# Reading a minibinder interface on a bacterial acetyltransferase

The target is the [ribosomal protein bS18]-alanine N-acetyltransferase of Acetobacter, an enzyme that acetylates the amino terminus of a ribosomal protein.

Target sequence: MSASQDITEAGPEFCEVYAAIHAESFEGSERWSASAFRSFLEMPRTLSLIASQDNEPTGFILARLAGDEAEILTLAVSRTFRRRGVAMALLRALRNRLENLNTTQLFLEVSARNEPAKALYLAADFEKIGTRPRYYADGSDADIMIWMT

The binder is a 67-residue miniprotein that meets the target with two helices.

Starting binder sequence: MSKAEYLANINQKAKNRRSLRFLFRALLAIQKEIDAAKGEDAEEIEKRFKELKKQYEKEWDAFDALQ

Structure prediction before any mutation:
């Protein structure tokens, strides 16, 4: 889908890059700091992928693993690279890695008000399986979505 | 396994995911407190972060064992 994305595993050394990209899409209570990214990237059983084009970071995805399950914790694409298939490329790369780890279920939570993200996940063959009422600071519900291998 | 055991396992996994997600967001909130704190206050908040992170990792280990 996305042309020319180089997608590799990323460790805690990318925390500042992650925070900079994340800040372009998230505000207030939903924004993660570089310190938060470092803390979570240092934890065992996390998997994170960074996308690059011409050696410029374009986006990233962070997931946690537990047995045969995984959960996307956050996904962000740099503003200048949006609408170029970067998010879909990251999702596909993540699922390929998870299949190699015998992970059969991938969960995520997304604001019910975030229509672009919901459309992306539906296009990536996720399906809604539930809702958490009034989950986010703005009072919006969280939709729970799953992809199964 | 019996049907009752299967349903109980599904319900327990859902409860564990909710707890893990709650602890995760609590860690994010404490990290914001640390980032905003000045001097000595940051050190006390960092201690609370480390304690909660240990609980998160312990619950994560327990969830992993259920799989």
């Amino acid at each position: 889908m996305s042309a020319s994305q180089d997608i590799t595993e990323a460790g805690p050394e990318f925390c500042e890059v992650y925070a900079a990209i994340h800040a372009e899409s998230f505000e207030g209570s939903e924004r993660w700091s570089a310190s938060a990214f470092r803390s979570f990237l240092e934890m065992p059983r996390t998997l994170s992928l960074i996308a690059s084009q011409d050696n410029e970071p374009t986006g990233f995805i962070l997931a946690r693993l537990a047995g045969d399950e995984a959960e996307i914790l956050t996904l962000a694409v740099s503003r200048t690279f949006r609408r170029r298939g970067v998010a879909m490329a990251l999702l596909r790369a993540l699922r390929n890695r998870l299949e190699n780890l015998n992970t059969t279920q991938l969960f995520l939570e997304v604001s019910a008000r975030n229509e672009p993200a919901k459309a992306l996940y539906l296009a990536a063959d996720f399906e809604k399986i539930g809702t958490r009422p009034r989950y986010y600071a703005d009072g919006s519900d969280a939709d729970i979505m799953i992809w199964m291998t | 396994m019996s049907k009752a055991e299967y349903l109980a396992n599904i319900n327990q996994k859902a409860k564990n995911r909710r707890s893990l997600r709650f602890l995760f967001r609590a860690l994010l909130a404490i990290q914001k407190e640390i980032d905003a704190a000045k001097g000595e206050d940051a050190e006390e908040i960092e201690k609370r972060f480390k304690e909660l992170k240990k609980q998160y990792e312990k619950e994560w280990d327990a969830f992993d064992a259920l799989q």

The site spans a helix bearing target Phe40, the neighboring loops with Trp32, Met43 and Arg45, strands carrying Arg64, Glu69, Glu71, Glu109 and Arg132, and a loop containing Tyr135.

All structures and outcomes here come from a structure prediction model, and none has been tested experimentally. Each step makes substitutions in the template, the best binder so far, and is judged against it.

## The helices around the target's aromatic patch

Step 1. What does Leu28→Met + Gln67→Leu do?

Prediction: The modelled interaction gets weaker, and the template stays. Binder Leu28 packs against target Trp32 and Phe40, while the terminal Gln67 rests on target Gly67 and Glu69. The variant has no reliable pose, so its contacts cannot be read and neither substitution can be singled out.

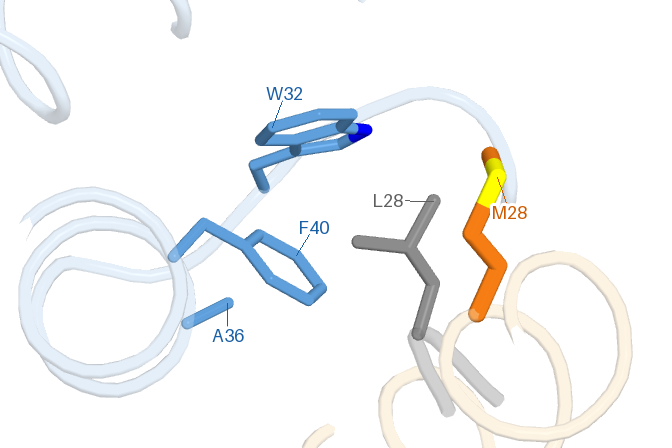
Leu28→Met near target Trp32 and Phe40, with the old side chain gray, the new one orange and target residues blue. These views use one predicted model apiece and draw its polar contacts as dashes; a bond that most other predictions lack is treated as absent in the text.

Step 2. How does Phe24→Trp + Asp61→Ala fare?

Prediction: It is inferior by the score and is dropped. Binder Phe24 nestles among target Trp32, Phe40 and Leu73, and Asp61 forms a salt bridge with target Arg45. Extra ring bulk or the missing charge could explain why the variant finds no clear placement.

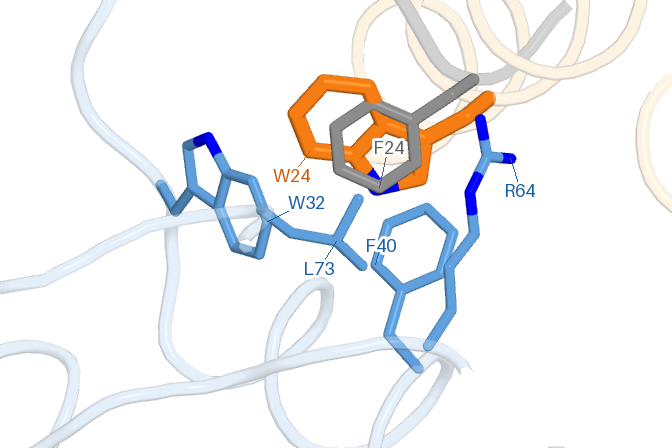
Phe24→Trp among target Trp32, Phe40, Arg64 and Leu73.

Step 3. What follows from Lys13→Asn + Gln31→Met?

Prediction: The predicted effect is negative, so the template is unchanged. Binder Lys13 only grazes target Glu69, and Gln31 lies against target Ser35 and Ala36. Losing a positive charge near an acid, or an amide beside a serine, may matter, but the new pose is too uncertain to tell.

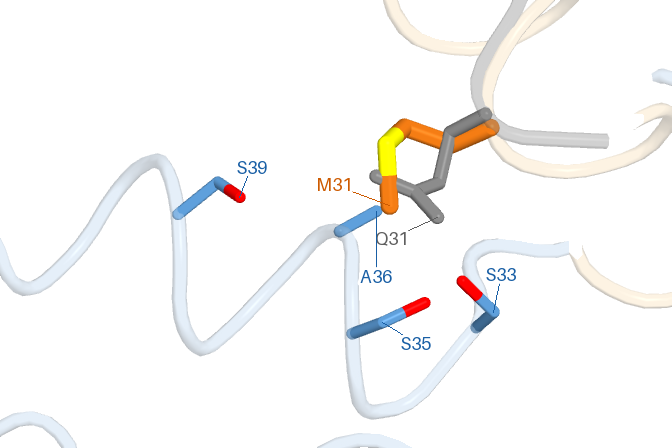
Gln31→Met beside target Ser33, Ser35, Ala36 and Ser39.

Step 4. What about Lys13→Asp + Leu28→Arg + Phe49→Met?

Prediction: This set is expected to reduce affinity sharply and is discarded. It puts an acid near target Glu69, brings a charge to the nonpolar contact with target Trp32 and Phe40, and removes the ring lying on target Ser39. Any of these might cost the binder its defined pose.

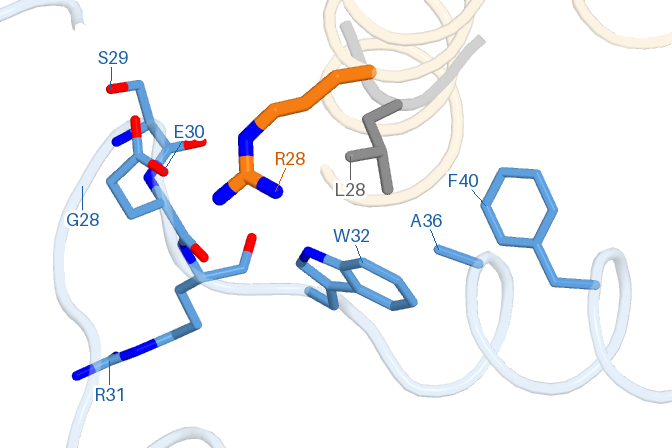
Leu28→Arg, laid onto the template's pose, near target Trp32, Ala36 and Phe40.

Step 5. Where does Leu20→Ala + Phe24→Lys lead?

Prediction: The variant is inferior by the score, and the template stands. Binder Leu20 just brushes target Arg64, whereas Phe24 fills the aromatic patch. Both side chains lose nonpolar bulk, and without a trustworthy pose their effects cannot be separated.

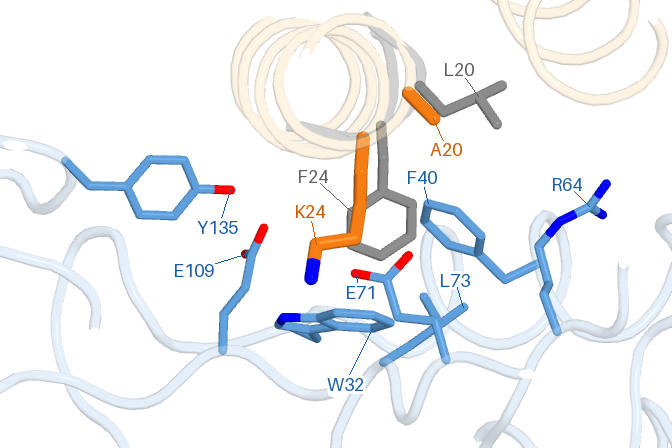
Phe24→Lys and Leu20→Ala near target Trp32, Phe40, Arg64 and Leu73.

Step 6. What is the effect of Phe24→Ala + Lys32→Ala?

Prediction: The modelled interaction weakens, and the pair is set aside. Binder Lys32 hydrogen-bonds to the backbone of target Gly28 and Arg31 and leans on Ser29. Alanine can neither make those side-chain bonds nor fill the space of Phe24, which may be why docking becomes uncertain.

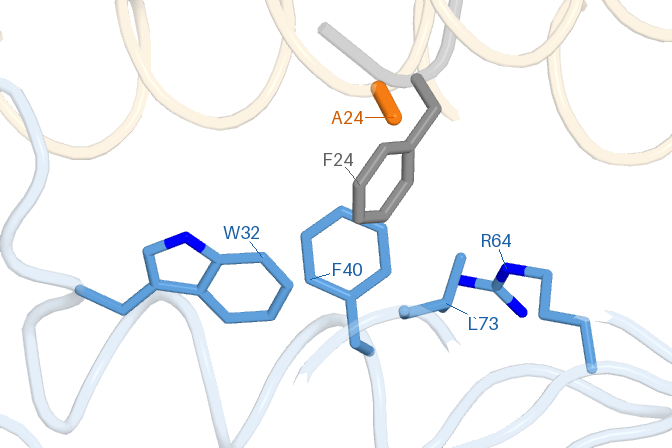
Phe24→Ala facing target Trp32, Phe40 and Leu73.

Step 7. How does Leu28→Gly + Lys53→Arg + Glu57→Asp compare?

Prediction: Affinity is expected to fall, so none is kept. Glycine removes the side chain packed on target Trp32 and Phe40 and tends to loosen helices. Binder Lys53, on target Met43, and Glu57, at the fringe of Met43 and Arg45, change more conservatively. That makes glycine a suspect, though no dependable pose supports this.

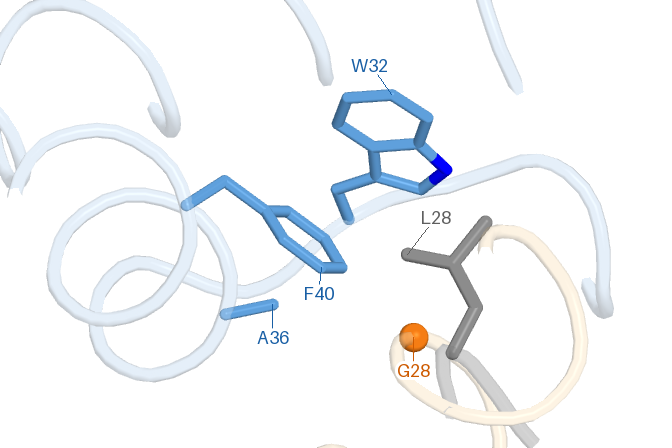
Leu28→Gly opposite target Trp32, Ala36 and Phe40.

Step 8. What comes of Arg21→Met + Gln31→Val + Tyr56→Trp?

Prediction: The predicted effect is strongly negative, and the template remains. Binder Arg21 forms salt bridges with target Glu71 and Glu109, which methionine cannot do. Tryptophan lacks the hydroxyl of Tyr56, which bonds to target Arg64, and valine shortens the reach toward target Ser35. The variant's placement is unresolved.

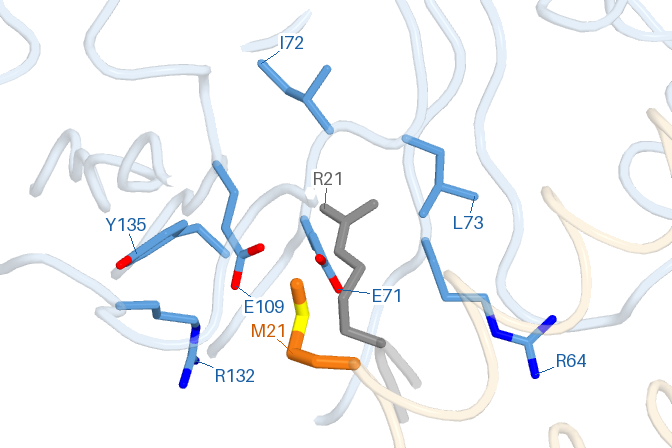
Arg21→Met near target Glu71, Glu109, Arg132 and Tyr135.

## The polar rim and the center of the site

Step 9. What does Phe22→Asp + Phe49→Tyr do?

Prediction: The modelled interaction gets stronger, making this the new template. Binder Phe22 has no steady partner, but Asp22 forms a salt bridge with target Arg132 and a hydrogen bond with Tyr135. Tyr49 turns a packing contact with target Ser39 into a hydrogen bond. Both plausibly help by pairing polar groups, although binder Arg21 loses its packing on target Glu109.

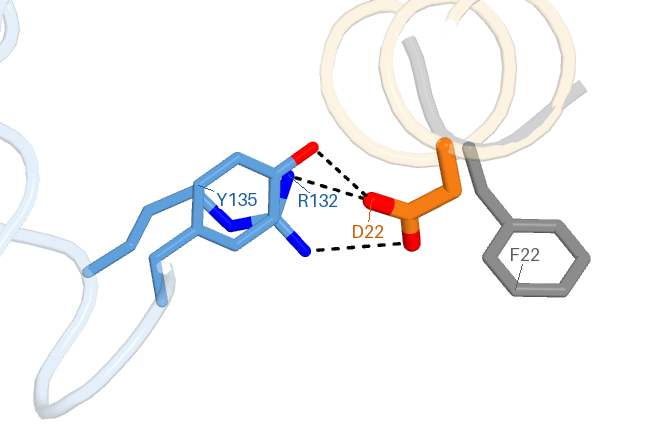
Phe22→Asp beside target Arg132 and Tyr135.

Step 10. What happens with Phe24→Ala alone?

Prediction: It is far inferior by the score and is rejected. The ring contacting target Trp32, Phe40 and Leu73 is gone, and so is any clear pose. A methyl group is probably too short to reach into this patch.

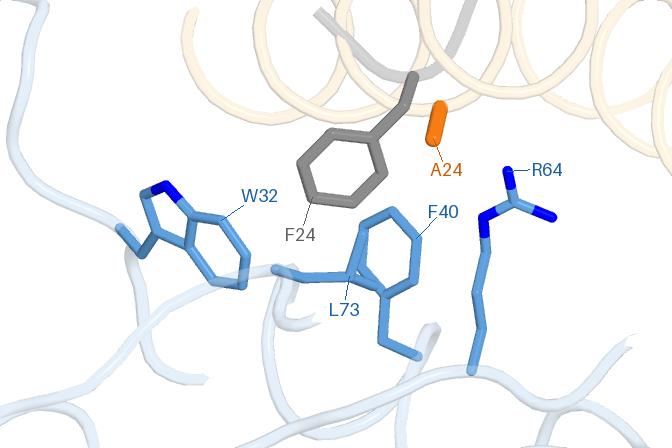
Phe24→Ala with target Trp32, Phe40, Arg64 and Leu73.

## The second helix along the target's loop and strand

Step 11. How does Lys53→His + Trp60→Tyr fare?

Prediction: The pair is expected to enhance affinity, and both join the template. His53 keeps the contact with target Met43. Binder Trp60 spreads over target Met43, Arg45, Thr46 and Arg64, whereas Tyr60 lies along Arg64, Leu65 and Ala66, preserving the hydrogen bond to the Leu65 backbone. Binder Glu57 gains a salt bridge with target Arg64, perhaps because the smaller ring leaves room.

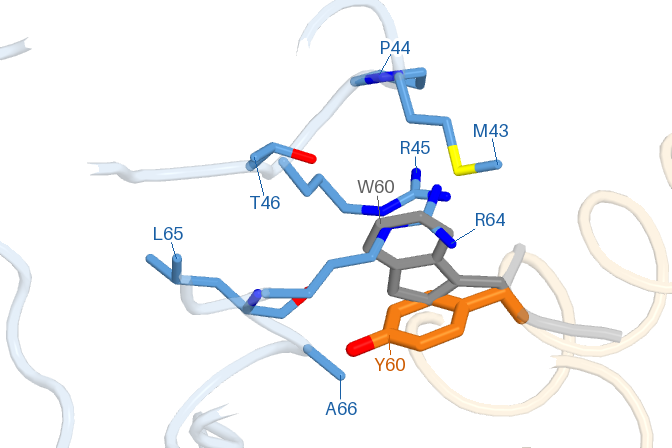
Trp60→Tyr near target Met43, Arg45, Arg64, Leu65 and Ala66.

Step 12. What follows from Leu27→Val + Glu57→Leu?

Prediction: The modelled interaction becomes much weaker, so the template holds. Binder Leu27 packs on target Phe40, and Glu57 bridges target Arg45 and Arg64. Valine has less reach and leucine has no charge, and either could account for the uncertain docking.

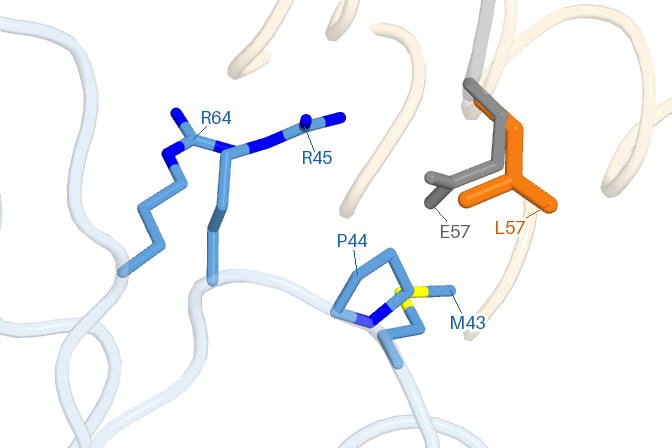
Glu57→Leu beside target Met43, Arg45 and Arg64.

Step 13. And Phe63→Leu?

Prediction: Leucine is superior by the score and is carried forward. Both side chains pack on target Ala66. Elsewhere, binder Tyr6 gains contact with target Met148, and Ile10 with Ile146 and Met148, while binder Tyr56 and Tyr60 lose hydrogen bonds. The smaller residue may let the binder settle differently, but the local contact does not explain the gain.

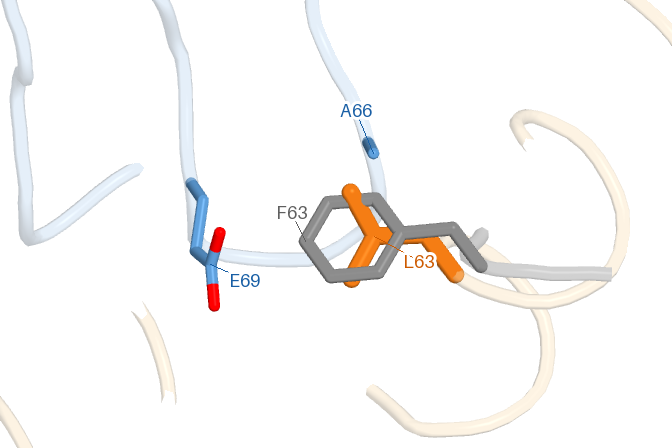
Phe63→Leu next to target Ala66 and Glu69.

Step 14. Where does Leu27→Ala + Leu63→Phe lead?

Prediction: A large drop in affinity is expected, and the template is retained. Phe63 merely restores the step 11 design, which docks on the target, yet this variant has no reliable pose. That points to Ala27, probably too small to cover target Phe40.

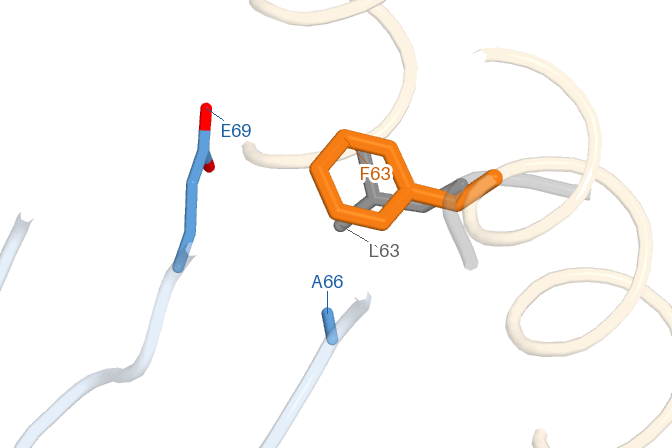
Leu63→Phe next to target Ala66 and Glu69.

Step 15. What about Arg25→Ala + Tyr56→Lys?

Prediction: The predicted effect is heavily negative, and neither is adopted. Binder Arg25 pairs with target Glu30 and stacks against Tyr135 and Tyr136, while Tyr56 covers target Phe40 and Met43. The variant gives up both a salt bridge and a packing ring, and its pose is too doubtful to apportion blame.

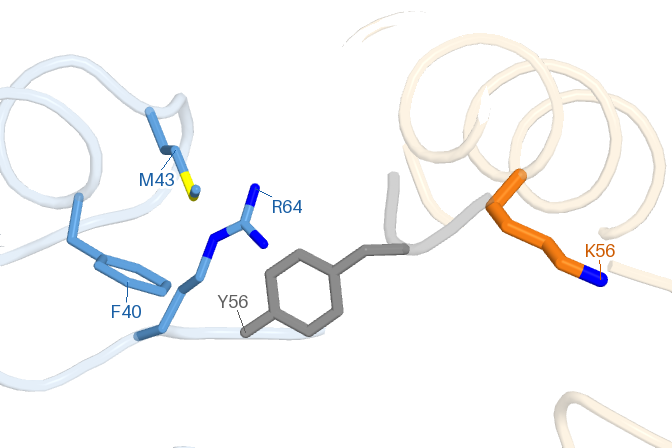
Tyr56→Lys, laid onto the template's pose, near target Phe40, Met43 and Arg64.

## The first helix and the charged edges

Step 16. What does Arg18→Asn do?

Prediction: The modelled interaction gets much weaker, leaving the template as it is. Asn18 removes a like-charge approach to target Arg132 while keeping the packing and backbone hydrogen bond there. However, binder Tyr6 and Ile10 lose their target contacts, even as Tyr56 and Tyr60 regain hydrogen bonds. The local chemistry does not explain so large a decline.

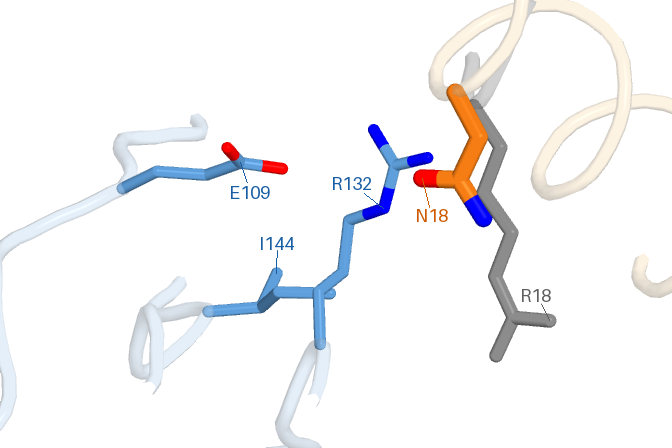
Arg18→Asn near target Glu109, Arg132 and Ile144.

Step 17. How does Phe24→Lys + Gln67→Ser compare?

Prediction: The predicted effect is positive, and this becomes the template. Lys24 still packs on target Trp32 and Phe40 and adds a hydrogen bond to the Leu73 backbone. Its long chain apparently supplies reach that alanine lacks. Ser67 stays on target Gly67 but gives up Glu69, and the contacts of binder Tyr6 and Ile10 disappear. Lysine fares differently in step 5, so its success seems to depend on the surrounding sequence.

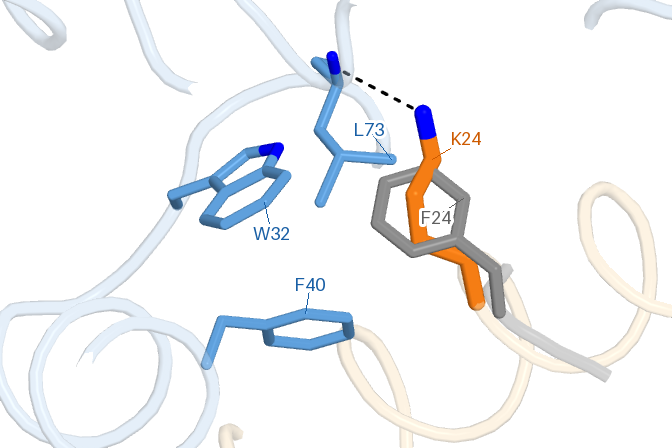
Phe24→Lys among target Trp32, Phe40 and Leu73.

Step 18. What is the effect of Lys13→Asn alone?

Prediction: It is expected to reduce affinity greatly and is not kept. Binder Lys13 now forms a salt bridge with target Glu69, which Asn13 trades for a hydrogen bond and packing on Glu69 and Phe107. Binder Lys24 also loses its hold on target Trp32 and the Leu73 backbone. A positive charge seems preferred here, consistent with steps 3 and 4.

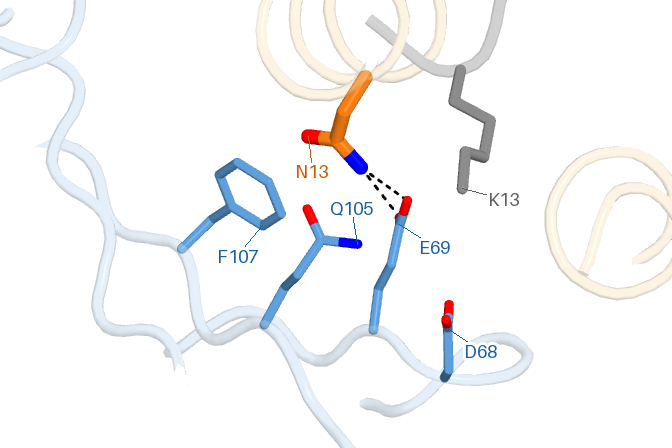
Lys13→Asn near target Asp68, Glu69 and Phe107.

Step 19. What comes of Arg18→Asn + Ala62→Glu + Asp64→Glu?

Prediction: The variant is superior by the score and replaces the template. Binder Arg18 scarcely reaches target Arg132 in this background, whereas Asn18 packs there and makes a backbone hydrogen bond. Position 62 has no steady partner before or after. Glu64 keeps the salt bridge to target Arg45 and the packing on Ala66, but loses the bond to the Gly67 backbone. Binder Arg21 and Asp61 gain salt bridges with target Glu109 and Arg45, respectively, while Lys24 leaves target Trp32. Given step 16, Asn18 cannot take the credit alone.

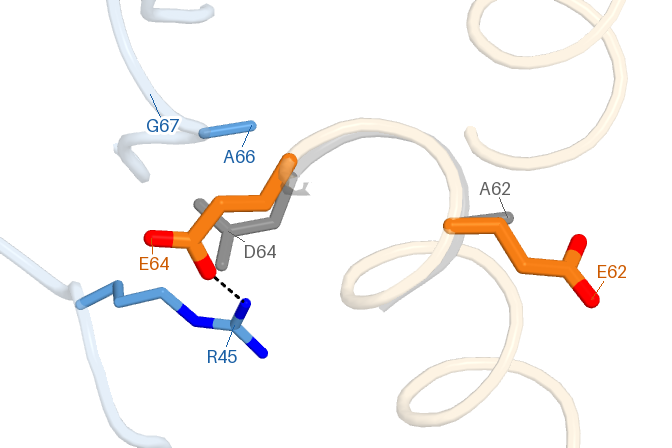
Asp64→Glu and Ala62→Glu near target Arg45, Ala66 and Gly67.

## What the target asks of a binder

The best design is that of step 19, which combines the substitutions of steps 9, 11, 13, 17 and 19. It is far superior to the start by the score, and its interface is predicted with confidence.

Final binder sequence: MSKAEYLANINQKAKNRNSLRDLKRALLAIQKEIDAAKGEDAEEIEKRYKELHKQYEKEYDELEALS

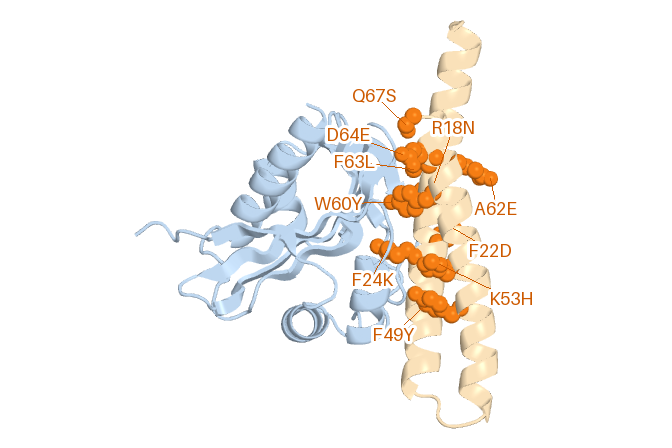
The final complex, with the target pale blue, the binder pale orange and side chains that differ from the start as orange spheres.

The predictions favor a nonpolar center flanked by matched charges. Binder Leu27, Leu28 and Tyr56 cover the patch around target Phe40. Position 24 needs reach, from phenylalanine or, in a suitable background, lysine. Tyr60 and Leu63 suit the strand around target Ala66, and Tyr49 offers a hydroxyl to target Ser39.

Around this center, the favored designs place positive side chains at binder positions 13, 17, 21 and 25, facing target Glu69, Glu71, Glu109 and Glu30. They place acids at 22, facing target Arg132, and at 57, 61 and 64, facing target Arg45 and Arg64.

The predictions argue against alanine at binder positions 24 or 27 and against removing the charge at 13. Changes to Leu28 or to the other salt bridges also fare poorly, though only ever in combination. Positions 18 and 24 call for particular care, because the same substitution can score differently in a different background.